User: The target is the transcriptional regulator TrmB from Pyrolobus fumarii.

Target sequence: MGPVELAAIEIAAQRVKLPSGREITPLEALKFCYNLSETDIEILIVMLQGGKYDVETLANKLGLSKATINRSLNKLAAIGFVERERETRKTAGRPRYFYYIRDPANLLSKIQNDLDFCAKAFEEGIKNMLLSSLRKAVAKTNE

Starting minibinder: DKKEKKKLLKEIKKEKKELIKLAKEAIKKGKKGAYLVYFGVMLYAKMVEKIVEEGDPEFLKEILKNYKKQKKIVKKLNKQ

A model of the two together, with the target as the first chain:
């Protein structure tokens, strides 16, 4: 693992203590809002460094099964984090797919916006619960 | 205590702005792994941005220390 990878992980793993005493990390918040697994994060860290990867290369690099990598890549592609490109070489056999991040700056902007939306959706859900409880209480006193 | 909190908040905002500027500079220079480092910086900043206004001075001191640590890391990246 290179020095830059260690530095970025160190930053993303800095703990913040909540009023409850529970500690969370930036990566945990990301995983919650997108429902991401550890494998999804490992792949994202690799791809943010650049390059195009097929399933076999990632499986070997991360020490995971091809099935596990394929599930994660399908998920990451579905949420728009990675792009899939079909191999254009003319060879016999089944087509190969390569995965990559087309525009890292745009992806990071998207993640920022999605985290804002996630936080707002959670806040609005709490507000709606509280308002519903207050309306029920007022209705009882007026009856 | 309120005066100390206000001073710490100002310093946190200053360090955050400088840190983000340095991370974007590393990206502009084409430094290897710059996007990955910026990713970490952005995630941390996003996580704390809403809760920093409500923190007591001890919490704010921890946030400030973390931003300063991140800044050292990003400065090393820019020198490579």
């Amino acid at each position: 693992m290179g020095p830059v990878e260690l530095a970025a992980i160190e930053i993303a793993a800095q703990r913040v203590k909540l009023p409850s005493g529970r500690e969370i990390t930036p990566l945990e918040a990301l995983k919650f809002c997108y429902n991401l697994s550890e494998t999804d994060i490992e792949i994202l860290i690799v791809m943010l460094q650049g390059g195009k990867y097929d399933v076999e290369t990632l499986a070997n690099k991360l020490g995971l099964s091809k099935a596990t990598i394929n599930r994660s890549l399908n998920k990451l592609a579905a949420i728009g984090f990675v792009e899939r490109e079909r191999e254009t070489r003319k060879t016999a056999g089944r087509p190969r797919y390569f995965y990559y991040i087309r525009d890292p700056a745009n992806l990071l902007s998207k993640i920022q916006n999605d985290l804002d939306f996630c936080a707002k959706a959670f806040e609005e859900g709490i507000k709606n619960m509280l308002l519903s409880s207050l309306r029920k209480a007022v209705a009882k006193t007026n009856e | 205590d309120k005066k100390e909190k206000k001073k710490l908040l100002k310093e946190i905002k200053k360090e955050k702005k400088e840190l983000i500027k340095l991370a974007k500079e590393a990206i502009k220079k084409g430094k290897k792994g710059a996007y990955l480092v910026y990713f970490g910086v952005m995630l941390y900043a996003k996580m704390v941005e809403k809760i920093v206004e409500e923190g007591d001075p001890e919490f704010l001191k921890e946030i400030l220390k973390n931003y300063k640590k991140q800044k050292k890391i990003v400065k090393k990246l820019n020198k490579q």

Expert: Every structure and effect on binding described here is computed, not measured in an experiment.

User: What do G40A and M42I do to the binder?

Expert: This candidate is expected to be a stronger binder than the starting design. On the binder's second helix, Gly40 only grazes the target's Ala8, Ile11 and Ala12, whereas alanine packs against them, plausibly filling a small gap. Ile42 keeps methionine's contact with the target's Gln112 and trades Ile111 for Leu108. Both replacements carry forward, though neither can be credited alone.

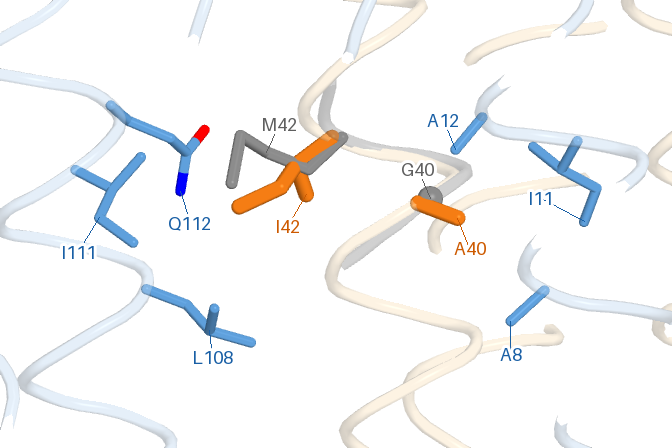
G40A and M42I near the target's Ala8, Ile11, Leu108 and Gln112, with old side chains gray, new ones orange and target residues blue. In every panel, a dashed line is a polar contact in that particular model; some don't hold up in repeat predictions, and the text doesn't count them.

User: What about F39L with Y44V?

Expert: A much weaker binder is expected, with no reliable pose. In the best design so far, Phe39 rests on the target's Leu30, Leu48, Leu108 and Ile111, and Tyr44 on its Gln14, Val16 and Pro26. Smaller side chains may leave these surfaces poorly covered.

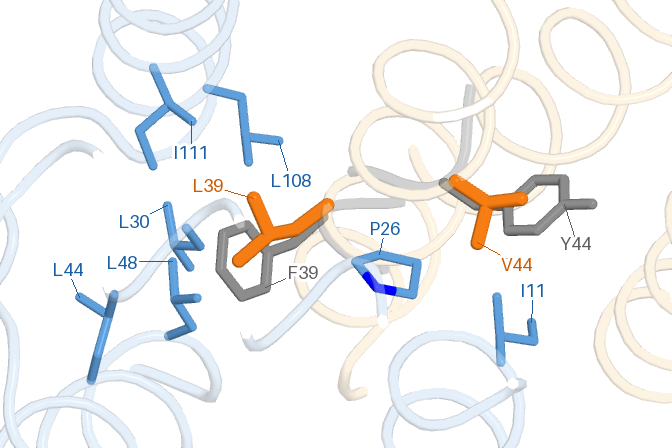
F39L and Y44V with the target's Pro26, Leu30, Leu48 and Leu108.

User: And F39N, I42M and K69Q?

Expert: This candidate is expected to be a far weaker binder and cannot be placed confidently. Met42 was tolerated at the start, and the binder's Lys69 only brushes the target's Gln14. Suspicion therefore falls on Asn39, small and polar where phenylalanine meets the target's leucines.

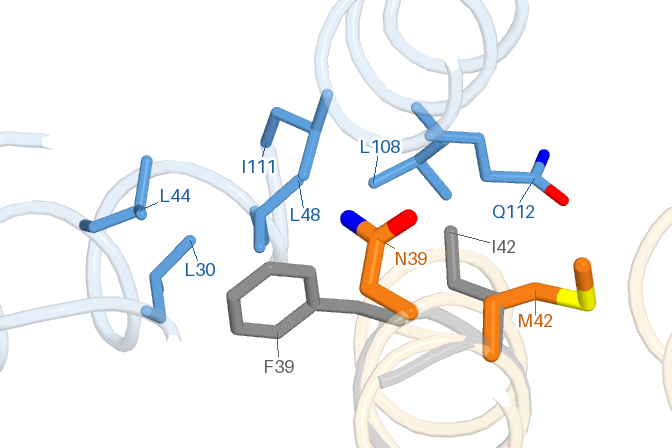
F39N and I42M laid onto the earlier pose, near the target's Leu30, Leu108 and Gln112.

User: Suppose F39N comes with K46M?

Expert: Again a much weaker binder is expected, without a dependable pose. Methionine cannot keep Lys46's salt bridge to the target's Asp116. The recurrence of Asn39 points toward the lost ring, although that replacement is never tested alone.

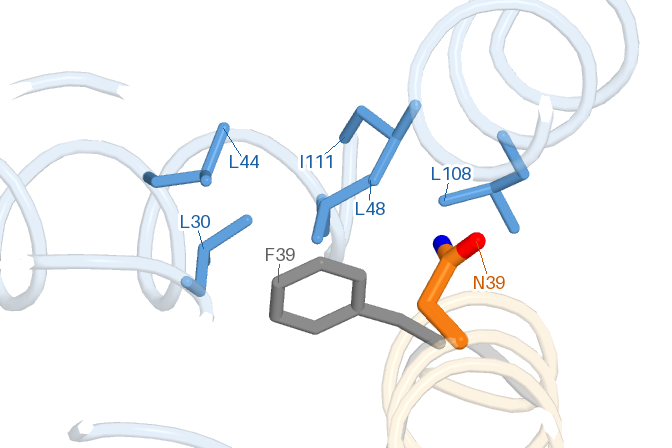
F39N laid onto the earlier pose, beside the target's Leu30, Leu48 and Leu108.

User: How do V37L, E62Q and Q70D fare?

Expert: They are expected to give a stronger binder, and become part of the best design so far. Leu37 packs against the target's Val4 and Ala8, which valine hardly reaches. On the binder's third helix, Gln62 stays peripheral, while Asp70 retains glutamine's contact with the target's Ile11 and hydrogen bond to Gln14. The binder's Val48 and Ile63 also gain contact with the target's Val16. Better nonpolar packing may explain the gain.

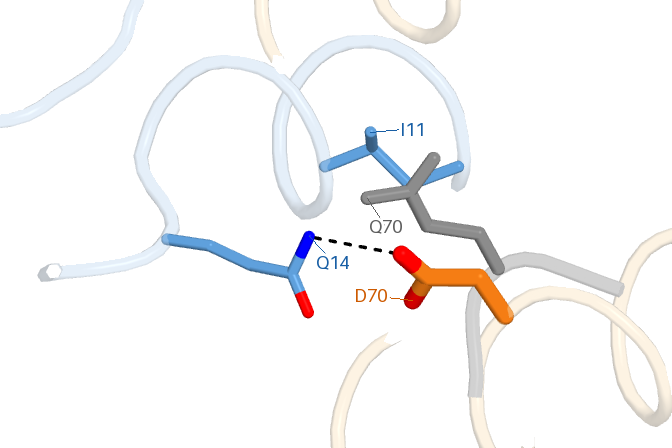
Q70D beside the target's Ile11 and Gln14.

User: What happens with A34D, F59Y and L77P?

Expert: The candidate is expected to be a much weaker binder, and its pose is uncertain. Asp34 brings charge near the target's Val4, and Tyr59 adds a hydroxyl to the ring lying on its Lys17. Proline could distort the third helix where Leu77 meets the target's Pro3 and Val4.

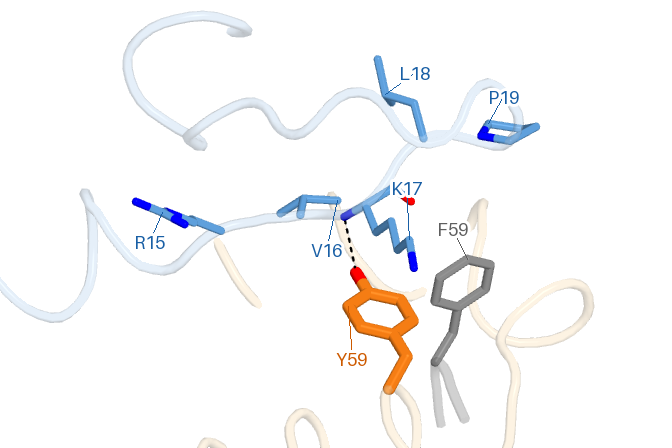
F59Y near the target's Val16, Lys17 and Pro19.

User: And I42Q with Q62Y?

Expert: The pair is expected to make a far weaker binder. Position 42 shifts from the target's Gln112 to Leu108, and Tyr62 gains a hydrogen bond to the target's Arg15 backbone. However, the binder's Tyr35, Phe39 and Ala40 lose contact with the target's Ala105, Leu44 and Ala12, respectively. Looser packing may outweigh the new bond.

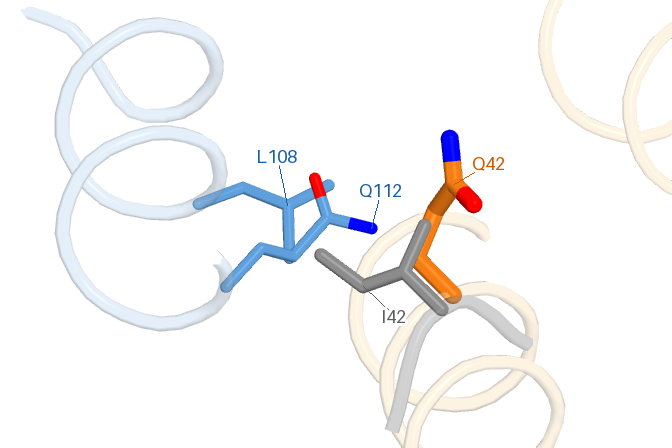
I42Q beside the target's Leu108 and Gln112.

User: What do Y38S and A40I do?

Expert: A much weaker binder is expected, with no convincing placement. Serine removes the ring that lies against the target's Leu108. Isoleucine may also overfill the space that Ala40 occupies by the target's Ala8, Ile11 and Ala12.

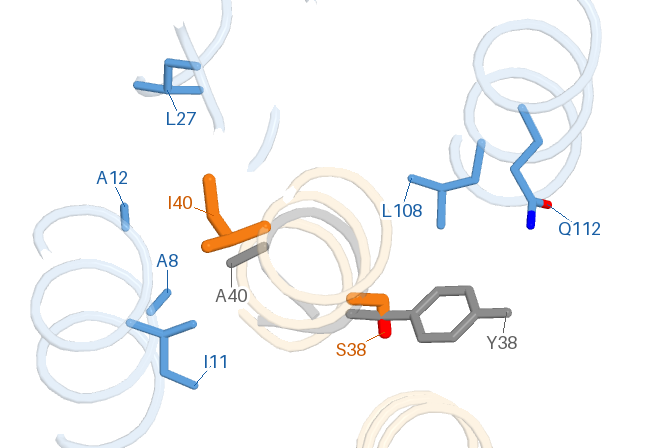
Y38S and A40I near the target's Ala8, Ile11, Ala12 and Leu108.

User: What about K46G and D70N?

Expert: This candidate is expected to be a much stronger binder, making it the best design so far. Lys46's packing and its salt bridge to the target's Asp116 give way to a backbone-to-backbone hydrogen bond between Gly46 and that aspartate. Asn70 keeps its contacts with the target's Ile11 and Gln14 while shedding a charge. The binder's Leu37, Leu43 and Glu49 newly pack on the target's Ala7, Leu115 and Asp116, respectively, though some packing by Phe39 and Met47 is lost. Glycine may let the helix settle closer, but Asn70 could contribute too.

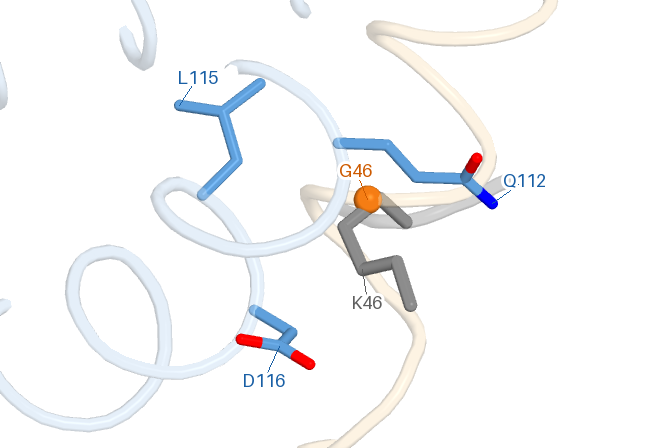
K46G beside the target's Gln112, Leu115 and Asp116.

User: How about V41A, Y44W and E54Q?

Expert: Together they are expected to give a far weaker binder. Position 41 still just skims the target's Ile11, and Trp44 meets the same residues as tyrosine. Gln54 gives up the salt bridge to the target's Lys120, although it also removes a like charge near Glu124. The binder loses Gly46's backbone bond and Leu43's packing on the target's Leu115, suggesting a shifted helix.

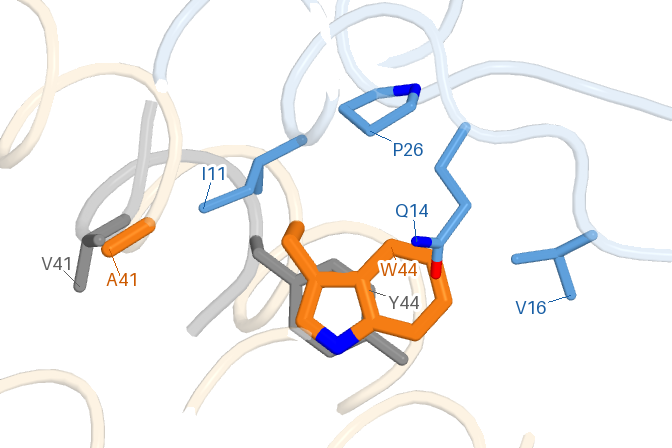
V41A and Y44W with the target's Ile11, Gln14, Val16 and Pro26.

User: And M47L with F59L?

Expert: A weaker binder is expected. Leu47 keeps the target's Val16 and Pro26 and gains Ile24, but loses Thr25 and Ala29. Leu59 retains the target's Lys17 and Pro19 while losing Val16 and Leu18. The binder's Tyr44 and Asn66 also stop packing on the target's Gln14. Methionine's flexible reach may suit this patch better, though its effect is not isolated.

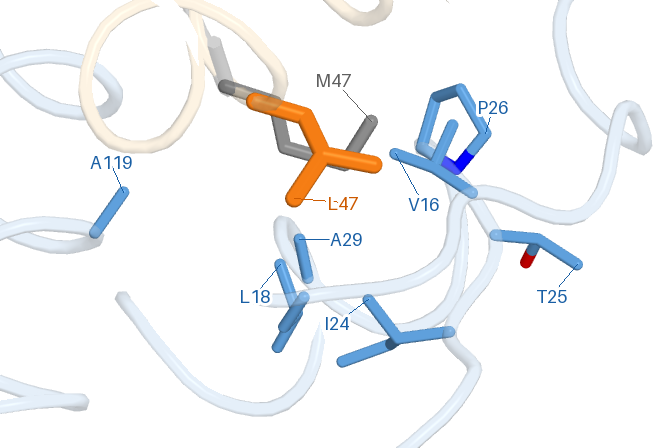
M47L among the target's Val16, Ile24, Thr25, Pro26 and Ala29.

User: What follows from L36F and E49V?

Expert: The candidate is expected to be a much weaker binder. Phe36 keeps leucine's contacts with the target's Glu5, Ala8 and Ile45 and adds Ile9, while Val49 touches the target's Asp116 as glutamate does. These contacts do not explain the decline.

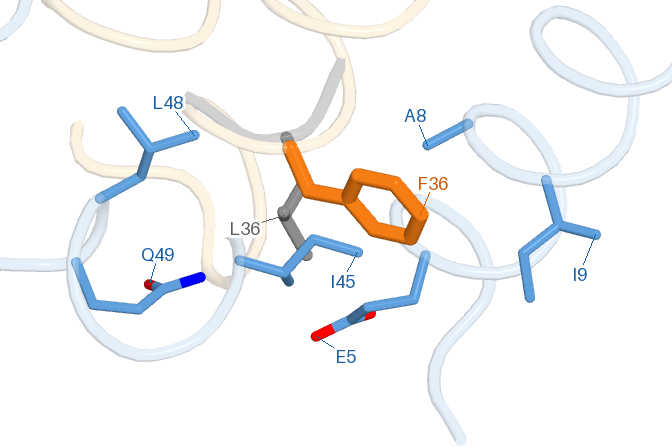
L36F near the target's Glu5, Ala8, Ile9 and Ile45.

User: What about A45L and I63L?

Expert: These are expected to yield a far weaker binder, with no trustworthy pose. Ala45 only grazes the target's Gln112, and Ile63 its Val16. Such light contacts offer little explanation, though the new shapes might disturb packing between the binder's own helices.

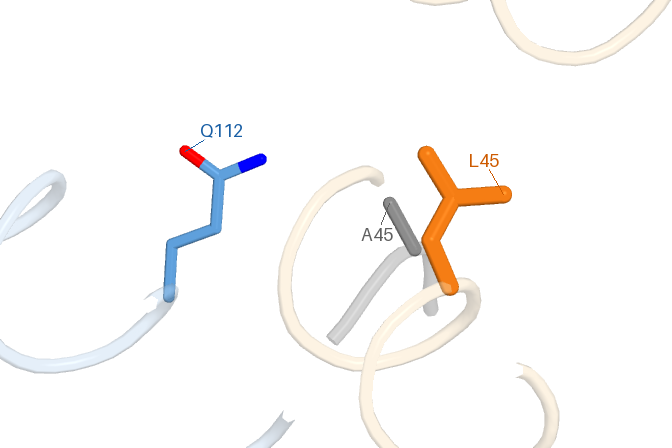
A45L beside the target's Gln112.

User: And G33W, A34V and N66Y?

Expert: A much weaker binder is expected, and the placement is unresolved. The binder's loop residue Gly33 and neighboring Ala34 lie near the target's Val4, where bulk may not fit. Tyrosine also removes the Asn66 amide that hydrogen bonds to the target's Gln14.

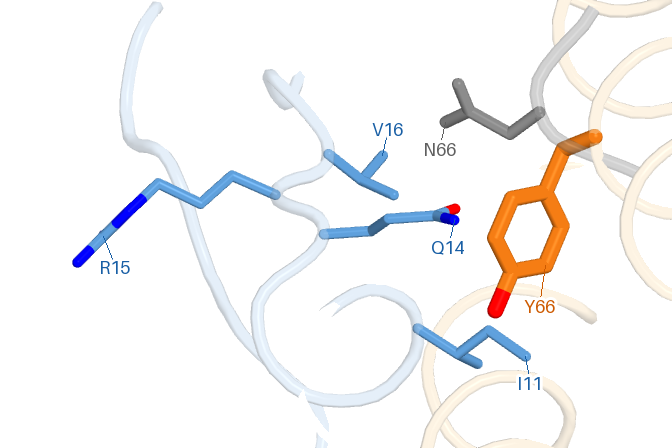
N66Y near the target's Ile11, Gln14 and Val16.

User: How do L43Y, E54Y and V74L fare?

Expert: This candidate is expected to be a far weaker binder and lacks a reliable pose. Leu43 nestles among the target's Pro26, Leu30 and Leu115, where tyrosine may be too large and polar. Tyr54 cannot form the salt bridge to the target's Lys120, and Leu74 enlarges a residue that scarcely meets its Ile11.

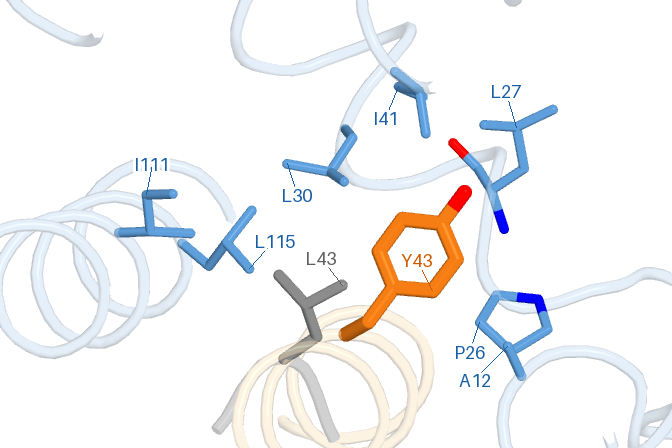
L43Y among the target's Pro26, Leu30 and Leu115.

User: What about L37F, F39V and G46D?

Expert: They are expected to produce a much weaker binder, with no settled pose. Phe37 adds bulk against the target's Val4, Ala7 and Ala8, and Val39 removes the ring from its leucine patch. Asp46 would put a negative charge beside the target's Asp116. Any of these could be responsible.

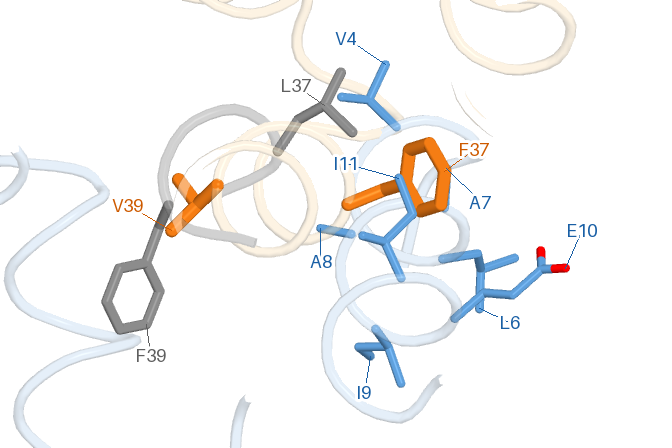
L37F and F39V laid onto the earlier pose, with the target's Val4, Ala7 and Ala8.

User: And L37I with F59N?

Expert: This candidate is expected to be about as strong a binder as the best design so far, which stays unchanged. Ile37 preserves the packing on the target's Val4, Ala7 and Ala8. Asn59 exchanges phenylalanine's packing along the target's Val16 to Pro19 for a hydrogen bond to the Lys17 backbone. That bond may compensate for the missing ring.

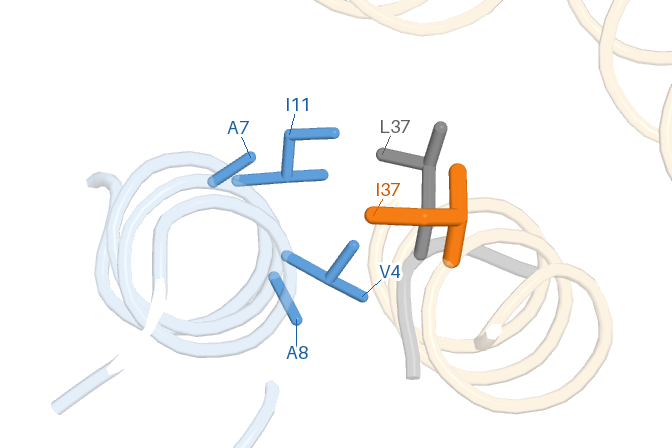
L37I beside the target's Val4, Ala7 and Ala8.

User: Which design is best overall?

Expert: The one carrying V37L, G40A, M42I, K46G, E62Q and Q70N, the latter by way of Asp70. It has a confidently predicted interface and is expected to be a much stronger binder than the starting design.

Its sequence is: DKKEKKKLLKEIKKEKKELIKLAKEAIKKGKKGAYLLYFAVILYAGMVEKIVEEGDPEFLKQILKNYKKNKKIVKKLNKQ

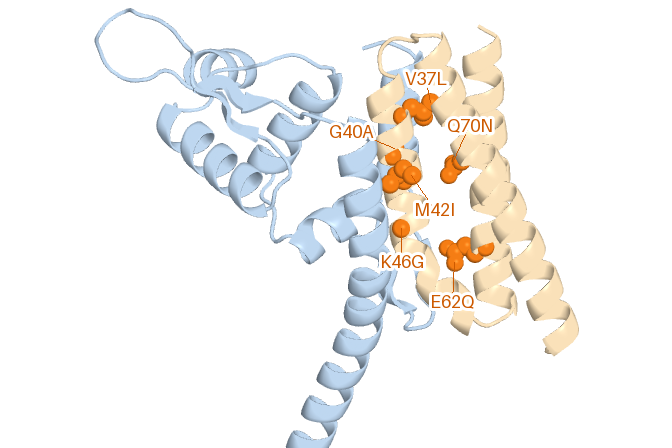
The whole final complex, with the target pale blue, the binder pale orange and side chains that differ from the start as orange spheres.

User: What does this target want from a binder?

Expert: The predictions favor a closely fitting, largely nonpolar second helix, although replacements made in groups leave individual roles uncertain. The binder's Phe39 and Leu43 cover the target's leucine-rich patch around Leu30, with Tyr38 and Ile42 on Leu108. Leu36, leucine or isoleucine at 37, and a small Ala40 fit around the target's Ala8. Tyr44 and Met47 span the target's Val16 and Pro26, and glycine at 46 accompanies a backbone bond to its Asp116.

Around that core, the favored design has amides at 66 and 70 for the target's Gln14, and Glu54 and Lys69 opposite its Lys120 and Glu10. Position 59 appears to accept either a packing phenylalanine or a hydrogen-bonding asparagine.

The predictions argue against losing the ring at 39, adding bulk at 36, 40, 43 or 45, placing an acid at 46, or putting proline in the third helix.